The starting design is a nanobody with no reliably predicted position on its target, a four helix bundle protein from Bdellovibrionales. All structures and outcomes here are computed rather than measured, so real binding may differ.

Target: MIEKFDAFVLAKEFYDKSKYLKLPPFLKDQLLRASSSIALNLAEGSGKRTLEDQRRFYSIAFGSLRECQAILMLENINDPNLIKMADRLGAMLFKLSRSKTEKTDRKQ

Starting nanobody: QVQLQESGGGLVQAGGSLRLSCVASGRGFDERLFVWFRQAPGKERKFVAAIFDTSTLYAESVKGRFTISRDNAKNTVHLQMNSLKPEDTAVYYCHSGRRGSDVGYWGKGTQVTVSS

The predicted pose of the binder on its target:
Amino acid sequence: MIEKFDAFVLAKEFYDKSKYLKLPPFLKDQLLRASSSIALNLAEGSGKRTLEDQRRFYSIAFGSLRECQAILMLENINDPNLIKMADRLGAMLFKLSRSKTEKTDRKQ
Amino acid sequence: QVQLQESGGGLVQAGGSLRLSCVASGRGFDERLFVWFRQAPGKERKFVAAIFDTSTLYAESVKGRFTISRDNAKNTVHLQMNSLKPEDTAVYYCHSGRRGSDVGYWGKGTQVTVSS
Repeated sequence: MIEKFDAFVLAKEFYDKSKYLKLPPFLKDQLLRASSSIALNLAEGSGKRTLEDQRRFYSIAFGSLRECQAILMLENINDPNLIKMADRLGAMLFKLSRSKTEKTDRKQ
Repeated sequence: QVQLQESGGGLVQAGGSLRLSCVASGRGFDERLFVWFRQAPGKERKFVAAIFDTSTLYAESVKGRFTISRDNAKNTVHLQMNSLKPEDTAVYYCHSGRRGSDVGYWGKGTQVTVSS
């Protein structure tokens, strides 16, 4: 099972939907930076040679998701689909940032 | 099992253009994420662009200059590189992953050299 792929697709979708939110310009800029960072760090991590390096990028992506969630809460965004997307993405990123299996995952 | 073969690299003057291709063997091309990475001498490998279906993502340093695309009939992903700069000089690698697999595949790379 490859959660990196599913996480990347969901992160891109979350970013795309974030573009349509009505927010003060300052917070809109912060949200788009943080949400694009999720997808970018997933992509960067997928190219790293060691599992430790991959997890470092996935942890950064997870922090960026938390920043997105904080902004949504500050502005009382209650879109249930967007909230569900963030929750699903958070679960995937949490797992990816804690993946332990280097040999099973990459080569044997 | 997937094999990836890059082509289209070469020497070009700054401001010029190159088009890289990544041909994927095996089945499931339509379901695959494709990513271009590049590695400059002495540097670690860095993300350039990605495509899944019609959805694309670019590194900030190449946005507006590079375009990733796919040709499903030929099982090929392209990277159109315009307005090339000396800092784009690198070996460019094609990388691919697929839903339901932890295994990612790498091509052997194609050299791009941009002279001033």

Numbering is sequential along each chain, not by an antibody scheme. Residues belong to the nanobody unless marked as the target's. Each step mutates the incumbent, the best design so far.

## Step 1

Problem: How does L57I + S101A + D102S compare with the start?

Solution: The calculation disfavors it. CDR2 gains a differently branched side chain and CDR3 loses a charge, but neither design docks convincingly, so contacts cannot explain the difference.

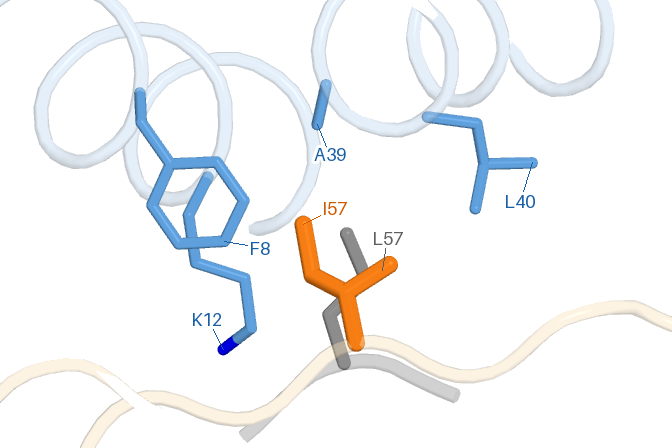
L57I near target F8, A39 and L40, with the old side chain gray, the new one orange and target residues blue. Throughout, dashed lines are the polar contacts of just the one model drawn; a bond that most other predictions lack is treated as absent in the text.

## Step 2

Problem: What does G97F + G100S do in CDR3?

Solution: It is favored and becomes the incumbent. A defined pose appears, with F97 against target K4, F5 and S46, while S100 makes no lasting contact. The ring, offering packing surface that glycine lacks, is the likelier contributor, though neither mutation is tested alone.

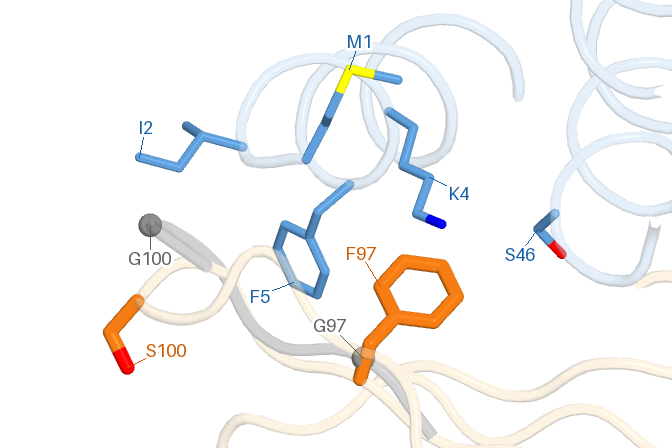
G97F + G100S with target K4, F5 and S46.

## Step 3

Problem: How does L33S + S55Y + T56Q fare?

Solution: It is predicted to be severely damaging, and the pose becomes uncertain. In the incumbent, L33 of CDR1 rests on target F5 and F8, while S55 meets target K12 and T56 grazes it. Small, polar serine may cover those rings poorly, although the larger CDR2 residues could also interfere.

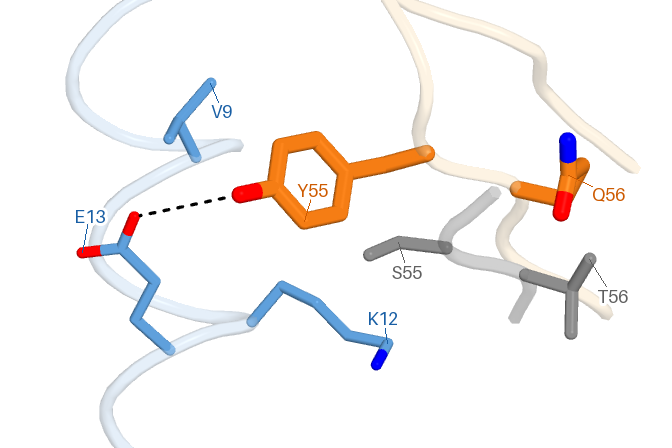
S55Y + T56Q with target V9, K12 and E13.

## Step 4

Problem: What follows from F52H + L57F in CDR2?

Solution: The pair is disfavored. H52 retains the contacts with target F5 and V9. F57 keeps target A39 and L40 but trades F8 for K12 and S36. Losing that contact, or making position 52 more polar, may outweigh a new salt bridge from D102 to target K103.

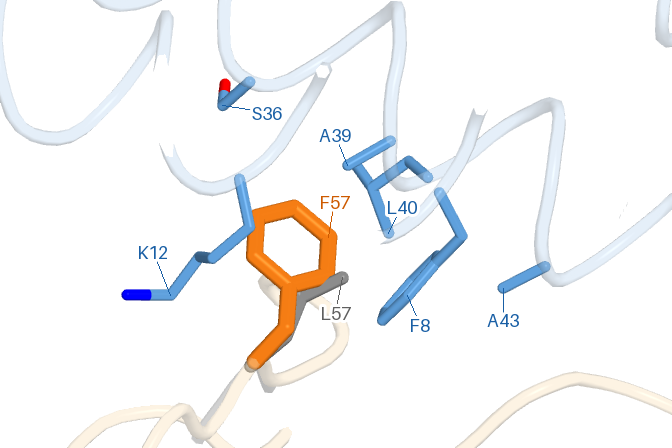
L57F with target F8, K12, S36, A39 and L40.

## Step 5

Problem: What is expected of L33Y + R99V?

Solution: The calculation strongly disfavors it and finds no dependable pose. Valine cannot reproduce the salt bridge from R99 to target D6, and may not reach target F5 as arginine does. Tyrosine may also crowd the spot where L33 meets target F5 and F8.

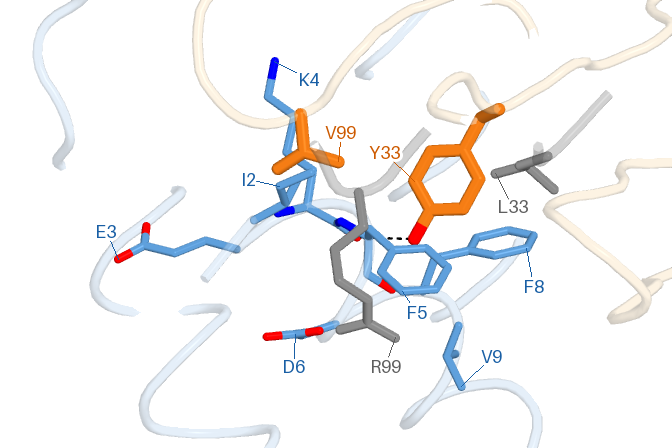
L33Y + R99V with target F5, D6 and F8.

## Step 6

Problem: Where does D30E + F52Y + S100G stand?

Solution: Predicted to be advantageous, it becomes the incumbent. Y52 lies against target F5 and V9 as phenylalanine did, and positions 30 and 100 remain without stable contacts. Elsewhere, R45 moves away from the like-charged target R49, and D102 loses its packing against target M1. Reduced repulsion may help, but the contacts single out no mutation.

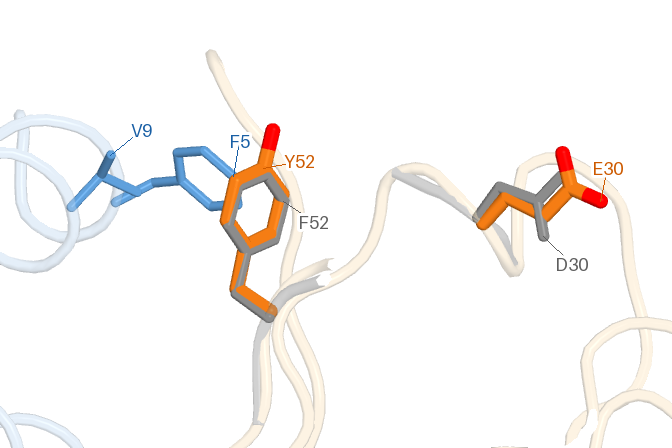
F52Y + D30E with target F5 and V9.

## Step 7

Problem: How does E31Y + L57V + R99Y compare?

Solution: It is heavily disfavored, with no clear docking. E31 only brushes target F5, so the likelier costs are losing the R99 salt bridge to target D6 and shortening L57, which spans target F8, A39 and L40.

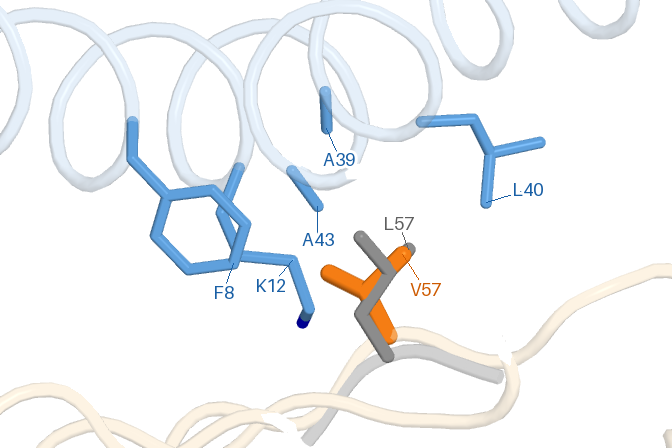
L57V with target F8, A39 and L40.

## Step 8

Problem: What happens with L33W + T56Y + R99H?

Solution: Severe damage is predicted, and the nanobody no longer settles in place. Tryptophan may be too bulky beside target F5 and F8, while mostly neutral histidine is a poor substitute for arginine at target D6. T56 has only a marginal contact with target K12 to lose.

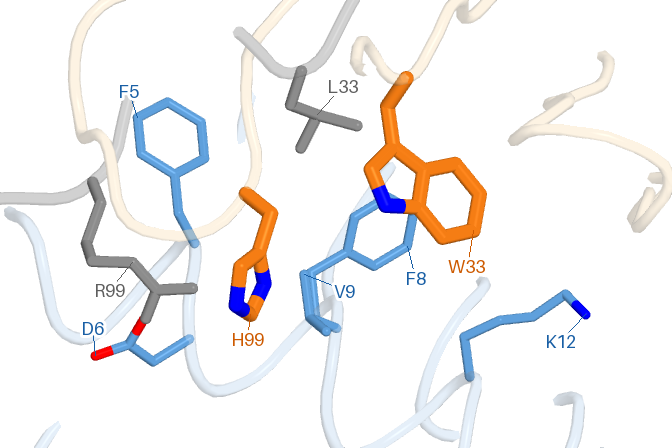
L33W + R99H with target F5, D6 and F8.

## Step 9

Problem: What is the effect of F97E + D102I?

Solution: The calculation disfavors it. E97 forms a salt bridge with target K4 but gives up the ring's packing on target K4, F5 and S46, apparently a poor exchange. Position 102 makes only glancing contacts either way, and R45 again approaches target R49.

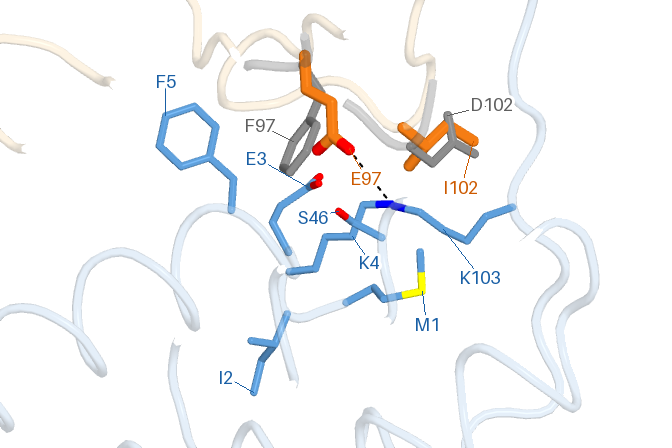
F97E + D102I with target M1, K4, F5, S46 and K103.

## Step 10

Problem: How does S55D + R99E turn out?

Solution: It is strongly disfavored. E99 still touches target F5, but now faces target D6 with a like charge, a plausible main cost. D55 turns a faint contact with target K12 into a salt bridge, yet also sits near the acidic target D16. R45 nears target R49 as well.

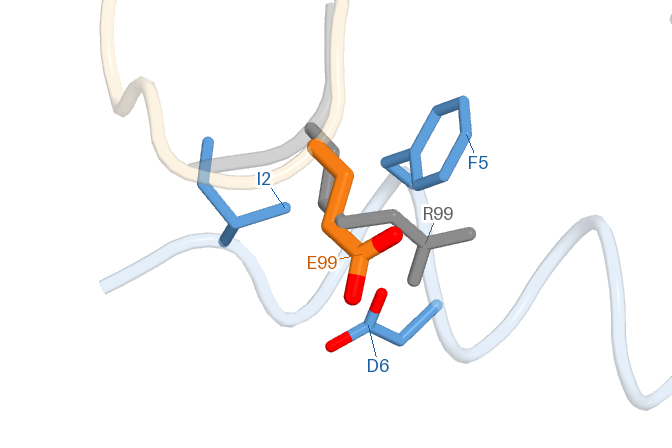
R99E with target I2, F5 and D6.

## Step 11

Problem: What does the calculation make of L33F + L57F + R98K?

Solution: It predicts heavy damage and cannot place the nanobody reliably. Both leucines contact target F8 in the incumbent, so rigid rings may overfill this region. R98K preserves the charge of a residue that only skims target F5, making it a less likely cause.

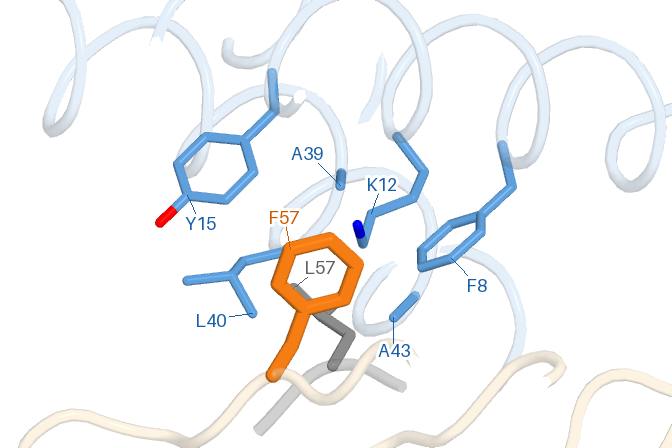
L57F with target F8, A39 and L40.

## Step 12

Problem: How does S55G + D102M perform?

Solution: This pair is disfavored. G55 loses a light touch on target K12, while position 102 goes from grazing target I2 to resting on target K103. These contacts offer no clear explanation.

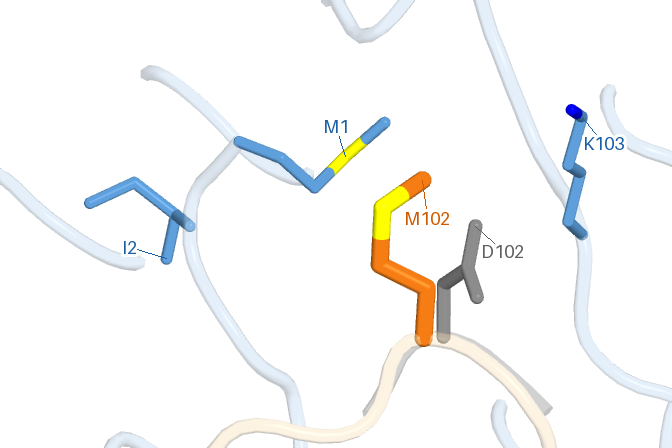
D102M with target M1, I2 and K103.

## Step 13

Problem: What results from Y58L + F97S + R99Y?

Solution: It is predicted to be highly damaging, leaving the pose unresolved. CDR3 loses both the ring against target K4, F5 and S46 and the charge paired with target D6. These probably matter more than the slight contact of Y58 with target L40.

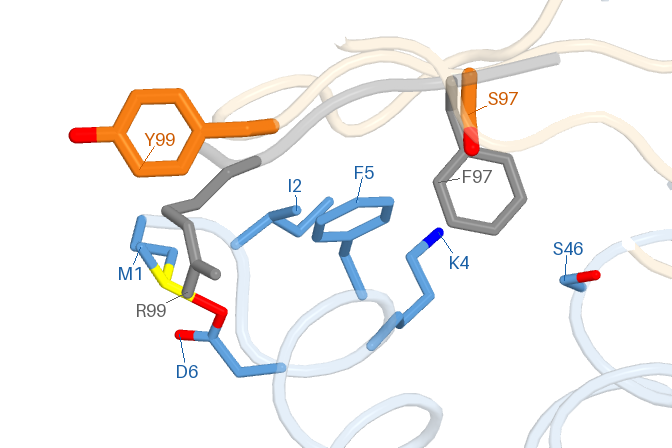
F97S + R99Y with target K4, F5, D6 and S46.

## Step 14

Problem: How does G28T + G104D fare?

Solution: The calculation favors it, making it the incumbent. D104 forms a salt bridge with target K4 where glycine had no lasting contact, while T28 stays off the interface. The new charge pair, added with F97 retained, plausibly explains the gain, even though R45 is again near target R49.

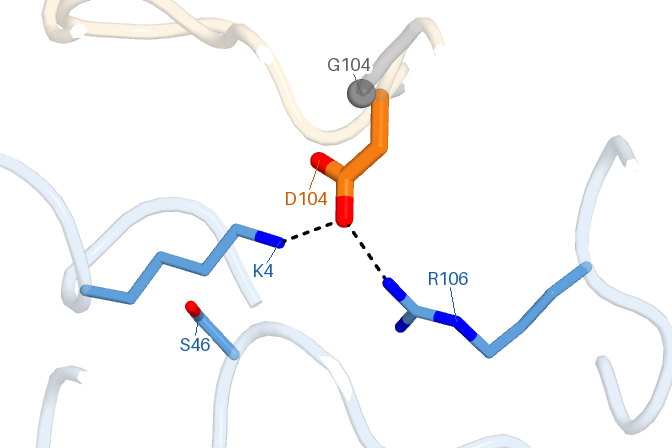
G104D with target K4, S46 and R106.

## Step 15

Problem: What is expected of E31W + Y52W?

Solution: It is strongly disfavored, and no trustworthy pose remains. In the incumbent, Y52 covers target F5 and V9, and E31 lies at the edge of that same target ring. Tryptophan may be too large at either position.

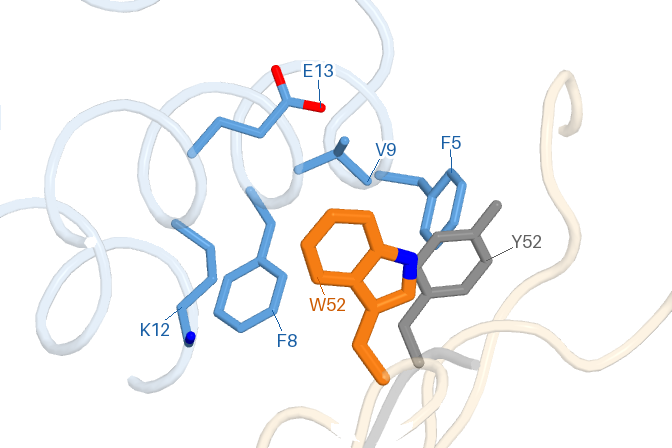
Y52W with target F5, F8 and V9.

## Step 16

Problem: What does F97T + G100F do?

Solution: The predicted damage is large. T97 only grazes target F5, losing the packing against target K4, F5 and S46. F100 makes fuller contact with target I2 than glycine did, but this apparently cannot compensate.

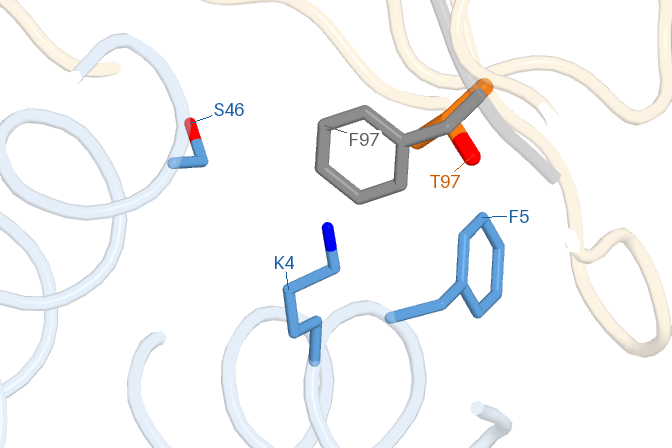
F97T with target K4, F5 and S46.

## Step 17

Problem: Where does Y52P + R99E stand?

Solution: The calculation heavily disfavors it and yields no secure pose. Proline removes the ring from target F5 and V9 and may distort CDR2, while glutamate would be expected to repel target D6.

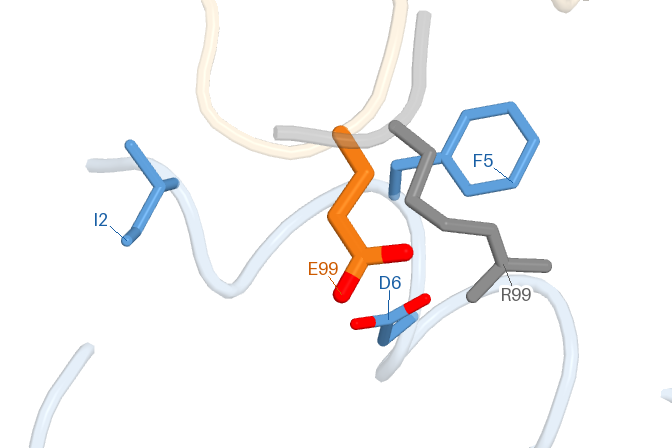
R99E, laid onto the earlier design's pose, with target I2, F5 and D6.

## What the target wants

The best design comes from step 14 and carries G28T + D30E + F52Y + G97F + G104D, with position 100 back at glycine. It is strongly favored over the start, although confidence in its predicted interface is only moderate.

Final nanobody: QVQLQESGGGLVQAGGSLRLSCVASGRTFEERLFVWFRQAPGKERKFVAAIYDTSTLYAESVKGRFTISRDNAKNTVHLQMNSLKPEDTAVYYCHSFRRGSDVDYWGKGTQVTVSS

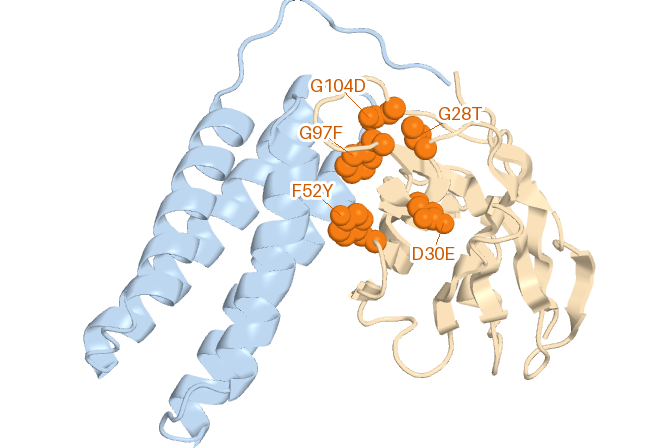
The final complex, with the target pale blue, the nanobody pale orange and side chains that differ from the start as orange spheres.

The predictions favor a binder that covers the hydrophobic helical surface around target F5, F8, V9, A39 and L40. They prefer leucines at 33 and 57, tyrosine or phenylalanine at 52, and phenylalanine at 97. Beside that patch they favor complementary charges: R99 for target D6 and D104 for target K4.

The framework also takes part in the model. F47 lies against target L40, A43 and E44, while F37 and W106 meet target G47. Nanobody E44 forms a salt bridge with target K48, and R45 makes a backbone hydrogen bond to it, though each also sits near a like charge. No step tests these positions.

The predictions argue against small or polar residues at 97, losing the positive charge at 99, aromatic rings at 33 or 57, and tryptophan or proline at 52. Because every step combines mutations, these preferences are inferences. Overall, a new salt bridge is favored when it joins the existing packing and charge pairs, and disfavored when it comes at their expense.